Scientist: The target is a mercury resistance regulator from Actinomycetes: MKVKAGRYEGQGGAGMLIGELSRRTGVNAHLLRYYESQGLLRPTRSPGGYREYTDDVVLTVTQIRNLLAAGLSTQEIAYTLPCATGPSPELEPCAKVLDVLRARLRGIDARIDALLDTRRSLGDYIEATERRRRATDASGGPPACEPRPAPPGSRIPS

The starting design is a 63-residue minibinder: SLSAEELRIIEAMLKDAWKHINENSLLPLKDLSELFDLYGEVMEDPTRETAERFIEFYEKIRR

Co-folded model of the target and the binder:
């Protein structure tokens, strides 16, 4: 027995369809199908040919979301997912998995440092420009520059 | 309506966005979820309007 839009009714232990999984996890059905295409989910097929998921897949989707939020790539998630033990961001201790996580963290730290340098440089430009603008306004002078027109489709005001 | 070629291009943009965001180590789940929602709108109603919303958001998050 099967149900088109949800859990099987009346058959105990039957799986759920993608619509119900989507509702239970809050993850868009297209994203769930993309998880499958990346090898992170492996549904079975119902007699009608629909994707069928067991209840434990709700936990698996939660684990995938947690690992994505931690910045892991698809391949790293597939590698570490068997070590996930619950809905919390906690993994079974494994030196090789820990090495993967630490390397990812180092990469994130490096990108944070680069972004902070960029932020500081832009901040310096803004501060210096504001000082010049205040000095120009105090002396009553006209604006010194006319910005170049932005190319079509840019975010820069024209 | 969208051609089959235009739909393939939108799917390629989705795959590129996934790869690009994932490679940067800071995958914003909210942006990923919204991109897939917009893709779903294209698949449900394949028009220039739904495609433009998807492409505009794709361009925003890709940068």
């Amino acid at each position: 027995m099967k149900v088109k839009a949800g859990r099987y009714e009346g058959q105990g232990g039957a799986g759920m369809l993608i619509g119900e999984l989507s509702r239970r996890t809050g993850v868009n059905a297209h994203l769930l199908r993309y998880y499958e295409s990346q090898g992170l989910l492996r549904p079975t097929r119902s007699p009608g040919g629909y994707r069928e998921y067991t209840d434990d897949v709700v936990l698996t989707v939660t684990q995938i979301r947690n690992l994505l939020a931690a910045g892991l790539s698809t391949q790293e998630i597939a590698y570490t997912l068997p070590c996930a033990t619950g809905p919390s961001p906690e993994l079974e201790p494994c030196a090789k998995v820990l090495d993967v996580l630490r390397a990812r963290l180092r990469g994130i730290d490096a990108r944070i440092d680069a972004l902070l340098d960029t932020r500081r440089s832009l901040g310096d430009y803004i501060e210096a420009t504001e000082r010049r603008r205040r000095a120009t306004d105090a002396s009553g002078g006209p604006p010194a520059c006319e910005p170049r027109p932005a190319p079509p489709g840019s975010r820069i005001p024209s | 309506s969208l051609s089959a070629e235009e739909l393939r291009i939108i799917e390629a943009m989705l795959k590129d966005a996934w790869k690009h965001i994932n490679e940067n180590s800071l995958l914003p789940l909210k942006d990923l979820s919204e991109l897939f929602d917009l893709y779903g709108e294209v698949m449900e109603d394949p028009t220039r309007e739904t495609a433009e919303r998807f492409i505009e958001f794709y361009e925003k998050i890709r940068r």

Where do they meet?

Colleague: On a mostly helical patch of the target. From the binder's first helix, Trp18 lies against target Leu31, Tyr34, Tyr35 and Leu68, Asn22 touches target Ser73, and both hydrogen-bond to target Thr74. From its second helix, Leu29 meets target Arg65 and Leu68, while Phe36 covers target His30, Leu31 and Tyr34. Binder Tyr39 and Met43 also rest on that histidine, and binder Asp37 hydrogen-bonds to target Asn28. All the structures and outcomes here are computed, not measured.

Scientist: The first round changes serine 33 to glutamate, in the binder's second helix. Which way does binding move?

Colleague: Sharply upward, by prediction. Ser33 has no stable partner, whereas Glu33 forms a salt bridge with target Arg65. Its extra reach and negative charge probably explain the gain. Binder Asn22 also settles against target Thr74. This becomes the working design.

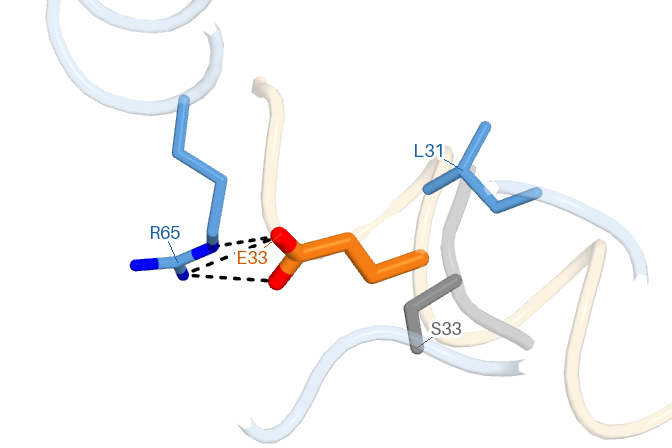
Serine 33 to glutamate beside target Leu31 and Arg65, with the old side chain gray, the new one orange and target residues blue. The close-ups each come from a single predicted structure, whose polar contacts are dashed; the discussion ignores those that don't recur across predictions.

Scientist: Does glutamate 33 to proline leave binding intact?

Colleague: No, predicted binding is badly impaired. The bridge to target Arg65 loses its acid, and no reliable pose emerges. Proline may also distort the helix. Glu33 stays.

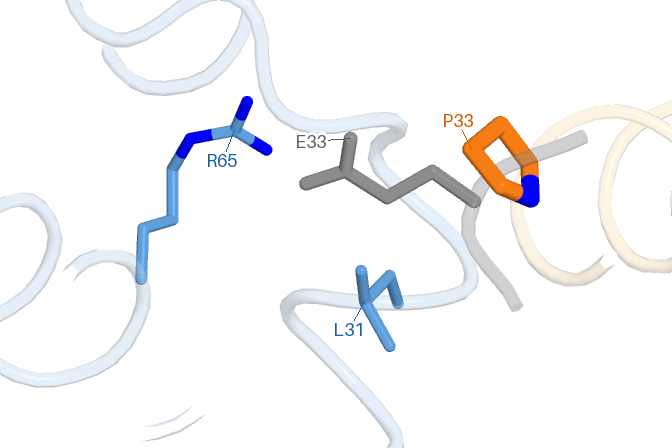
Glutamate 33 to proline, with target Leu31 and Arg65.

Scientist: Is asparagine 22 to aspartate, in the first helix, an improvement on the working design?

Colleague: No, they are predicted to be roughly equal. Asp22 loses the contact with target Ser73 but still sits against target Thr74 and keeps the hydrogen bonds to it, including to its backbone. Either side chain can accept such bonds, which may explain the tie. Asn22 is retained.

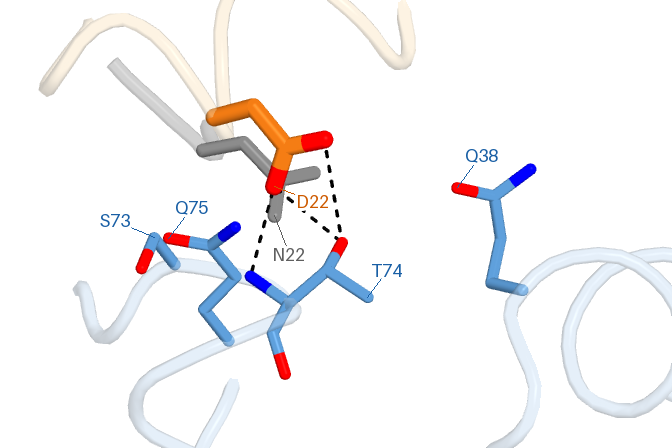
Asparagine 22 to aspartate, with target Gln38, Ser73, Thr74 and Gln75.

Scientist: Does arginine 63 to threonine, at the binder's tail, weaken the interaction?

Colleague: No, the modelled interaction is essentially unaffected. Arg63 lies near target Arg155, another positive charge, while Thr63 makes no lasting contact. Any repulsion there seems to cost little, and Arg63 remains.

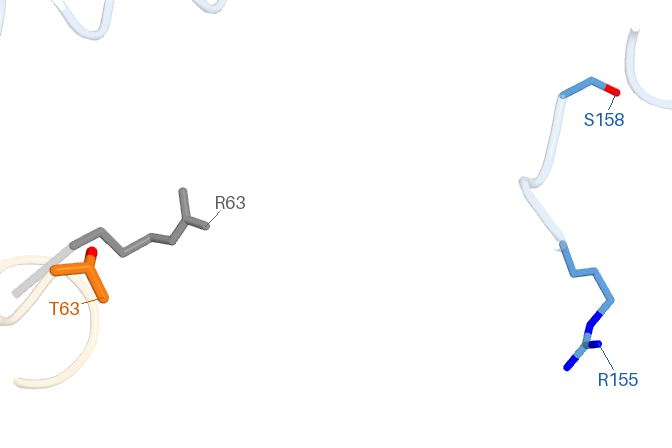
Arginine 63 to threonine, with target Arg155 and Ser158.

Scientist: Is binding gained or reduced with phenylalanine 36 to leucine, in the second helix?

Colleague: Greatly reduced, in the prediction. Phe36 spans target His30, Leu31 and Tyr34, and the leucine variant cannot be placed with confidence. Leucine is hydrophobic too, so the patch may need the ring's broad, flat face.

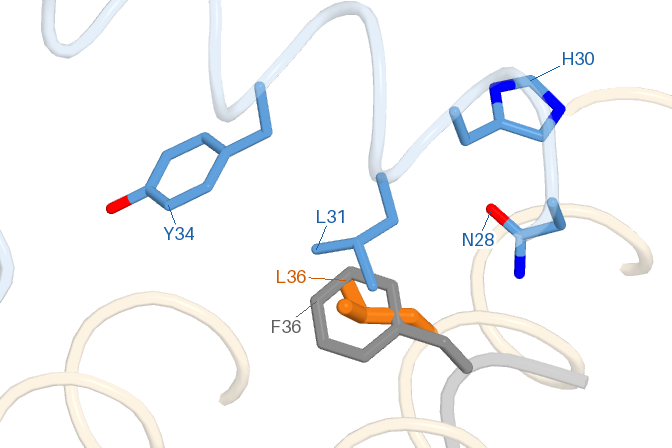
Phenylalanine 36 to leucine, with target Asn28, His30, Leu31 and Tyr34.

Scientist: How does glutamate 33 to leucine look for binding?

Colleague: Very poor, as computed. Leucine cannot replace the salt bridge to target Arg65, and the binder's placement becomes uncertain. Since leucine suits helices well, helix stability alone is unlikely to explain glutamate's advantage.

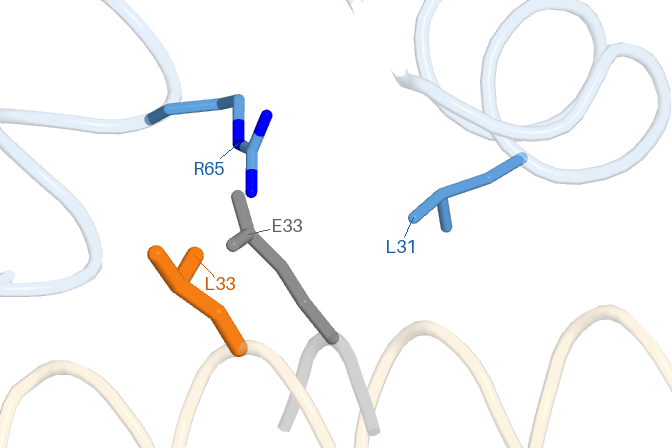
Glutamate 33 to leucine, with target Leu31 and Arg65.

Scientist: And in which direction does glutamate 33 to arginine take it?

Colleague: Predicted binding falls steeply. There is no dependable pose to inspect, but reversing the charge would plausibly turn attraction to target Arg65 into repulsion.

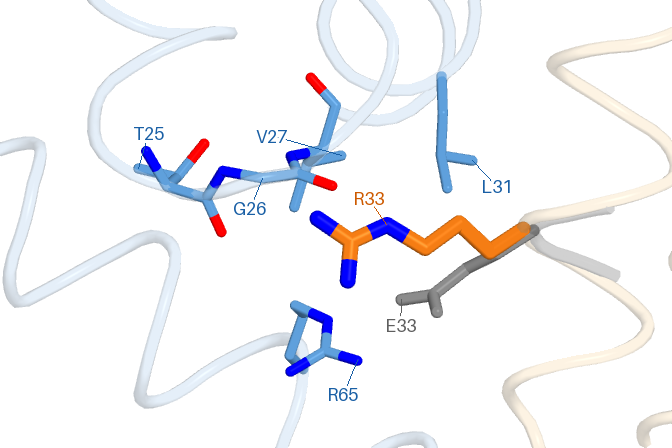
Glutamate 33 to arginine, laid onto the working design's pose, with target Val27, Leu31 and Arg65.

Scientist: Does binding hold up with leucine 29 to lysine, also in the second helix?

Colleague: No, it is expected to suffer severely. Leu29 nestles against target Arg65, Leu68 and Ala69, while the lysine variant finds no convincing fit. A positive charge is probably unwelcome on a largely nonpolar surface beside an arginine. Leu29 stays.

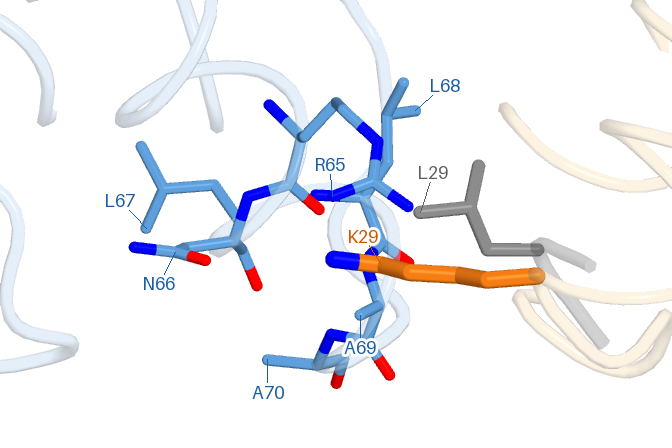
Leucine 29 to lysine, laid onto the working design's pose, with target Arg65, Leu68 and Ala69.

Scientist: Would lysine 60 to tyrosine, in the third helix, improve on the working design?

Colleague: No, the prediction is about level. Lys60 has no consistent contact, and Tyr60 only grazes target Arg155, apparently too lightly to matter. The mutation is not kept.

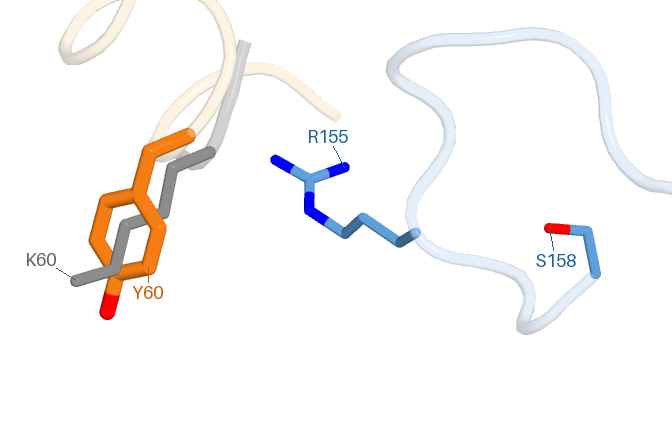
Lysine 60 to tyrosine, with target Arg155 and Ser158.

Scientist: Does lysine 15 to phenylalanine, in the first helix, weaken the interaction?

Colleague: Yes, the computed interaction weakens. Both side chains merely brush target Tyr34, so the ring adds little packing. Elsewhere, binder Trp18 loses a hydrogen bond it makes to target Gln38 in the working design, so the cost may be indirect. Lys15 remains.

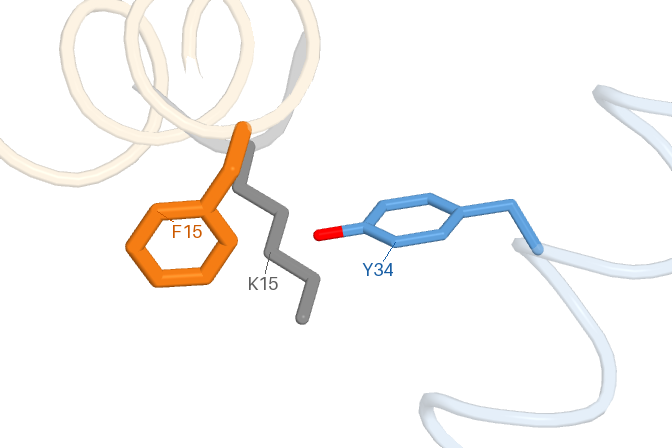
Lysine 15 to phenylalanine, with target Tyr34.

Scientist: Is binding gained or reduced with phenylalanine 36 to arginine?

Colleague: Predicted binding is heavily reduced. The ring's fit against target His30, Leu31 and Tyr34 gives way to an uncertain pose. Arginine offers bulk and leucine offers hydrophobicity, yet neither substitutes, which suggests that aromatic shape matters.

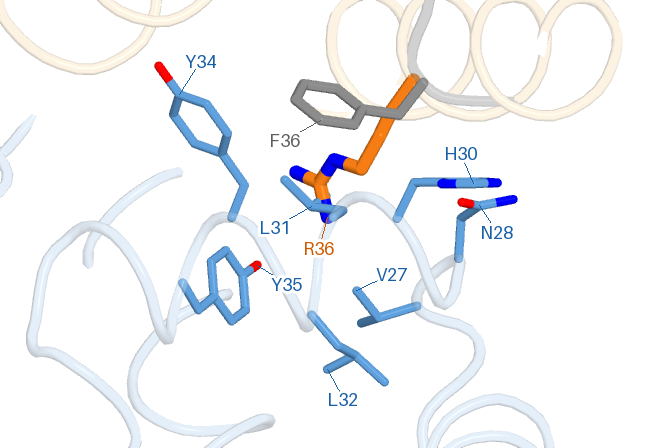
Phenylalanine 36 to arginine, laid onto the working design's pose, with target His30, Leu31, Tyr34 and their neighbours.

Scientist: How does glutamate 33 to methionine look?

Colleague: Poor, with a large predicted loss. Methionine is long and flexible but has no charge to pair with target Arg65, and no trustworthy pose results. Reach alone appears insufficient, so Glu33 is carried on.

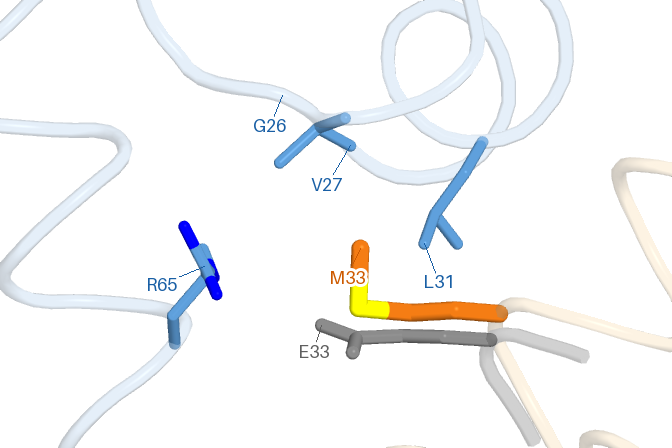
Glutamate 33 to methionine, with target Gly26, Val27, Leu31 and Arg65.

Scientist: Does leucine 26 to glutamine, in the loop between the first two helices, move binding either way?

Colleague: No real change is predicted. Leu26 leans on target Arg111, and Gln26 gives that up without finding another partner. The contact seems dispensable in this design, though Leu26 is retained.

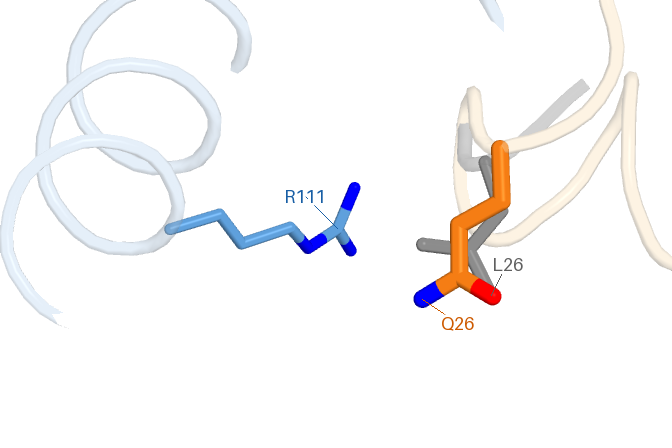
Leucine 26 to glutamine, with target Arg111.

Scientist: Does asparagine 22 to glutamate leave binding intact?

Colleague: Yes, and it improves predicted binding. Glu22 keeps the contacts with target Ser73 and Thr74, hydrogen bonds included, but the pose shifts. Binder Asn24 gains a backbone hydrogen bond to target Arg111, and binder Leu32 comes against target Leu68. Binder Trp18 loses its hold on target Gln38 and Leu68. Aspartate brings the same charge without a gain, so glutamate's extra length may be what lets the binder reseat. Glu22 joins Glu33 in the working design.

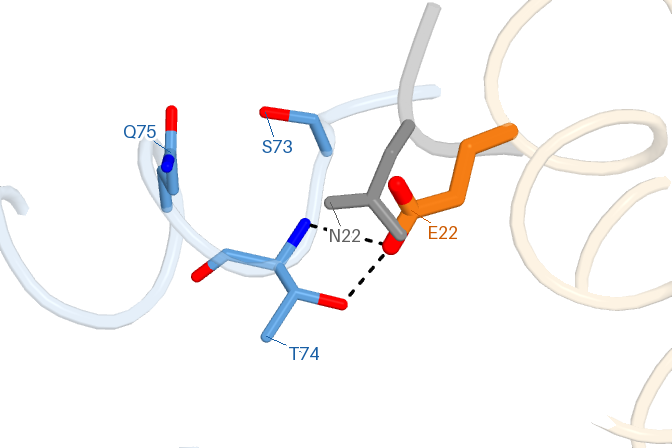
Asparagine 22 to glutamate, with target Ser73, Thr74 and Gln75.

Scientist: Is leucine 26 to histidine an improvement on that design?

Colleague: No, it is predicted to be a large step backward. In the shifted pose Leu26 only skims target Arg111, whereas His26 presses against it. More contact is no help here, and the contacts don't explain the loss. The neutral glutamine round predates the shift, so the two are not directly comparable. Leu26 stays.

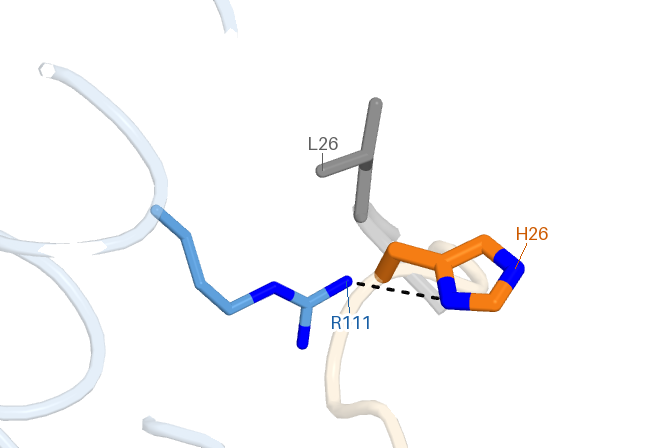
Leucine 26 to histidine, with target Arg111.

Scientist: Does tryptophan 18 to alanine, in the first helix, weaken the interaction?

Colleague: No, the modelled interaction tightens. Trp18 touches target Leu31, Tyr34 and Tyr35 and hydrogen-bonds to target Thr74, while Ala18 keeps only Tyr34. Binder Glu22 also loses its contact with target Ser73, and binder Arg63 comes near target Arg155 again. None of that accounts for a gain. Perhaps removing the bulky ring lets the rest of the interface sit more comfortably. Ala18 enters the working design.

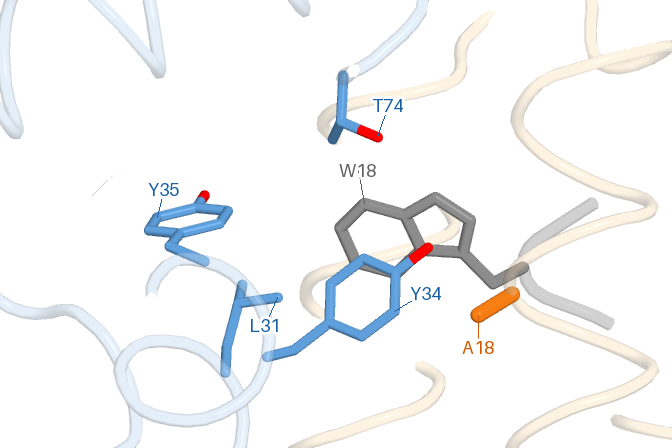
Tryptophan 18 to alanine, with target Leu31, Tyr34, Tyr35 and Thr74.

Scientist: Is binding gained or reduced with lysine 60 to arginine, in the third helix?

Colleague: Neither, according to the prediction. The charge is preserved, and neither side chain engages the target steadily. Lys60 remains.

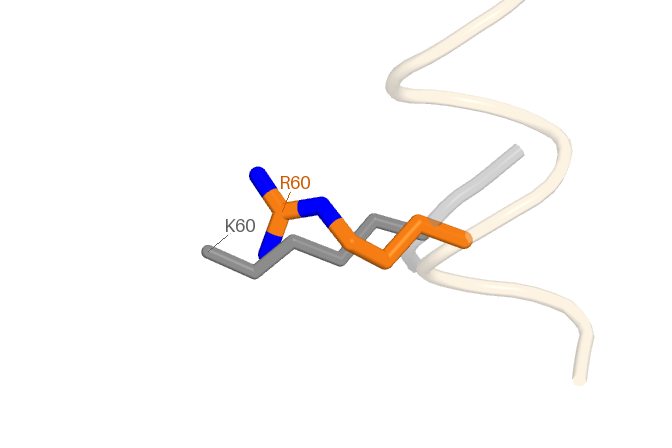
Lysine 60 to arginine, with no target residue near enough to draw.

Scientist: Which design comes out best overall?

Colleague: The one combining serine 33 to glutamate, asparagine 22 to glutamate and tryptophan 18 to alanine. It is predicted to bind far better than the start, with a confidently modelled interface. Its sequence is: SLSAEELRIIEAMLKDAAKHIEENSLLPLKDLEELFDLYGEVMEDPTRETAERFIEFYEKIRR

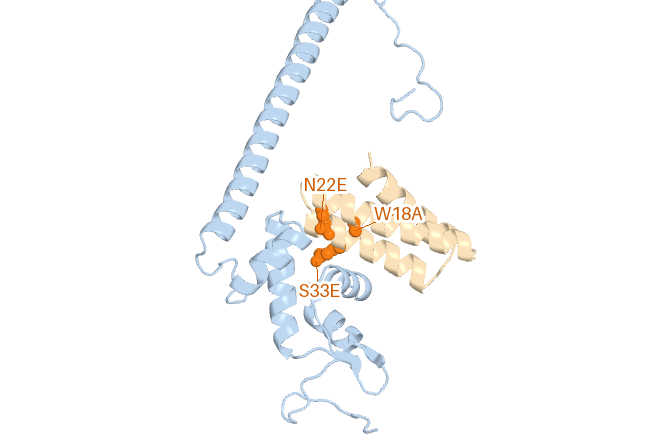
The final complex, with the target pale blue, the binder pale orange and side chains that differ from the start as orange spheres.

Scientist: So what does this target want from a binder?

Colleague: The predictions favor an interface anchored by the binder's second helix: glutamate at 33 to pair with target Arg65, phenylalanine at 36 across target His30, Leu31 and Tyr34, and a nonpolar leucine at 29 against target Arg65, Leu68 and Ala69. Binder Leu32 adds packing against target Leu68, as do binder Tyr39 and Met43 against target His30, though no round tests those positions.

In the first helix, they favor glutamate at 22, which in the final model hydrogen-bonds to target Tyr34 and Thr74, and a small alanine over tryptophan at 18, at least alongside Glu22. The mutations tried at binder positions 60 and 63 make little difference.

They argue against an uncharged or positive residue at binder position 33, leucine or arginine at 36, lysine at 29, phenylalanine at 15 and histidine at 26.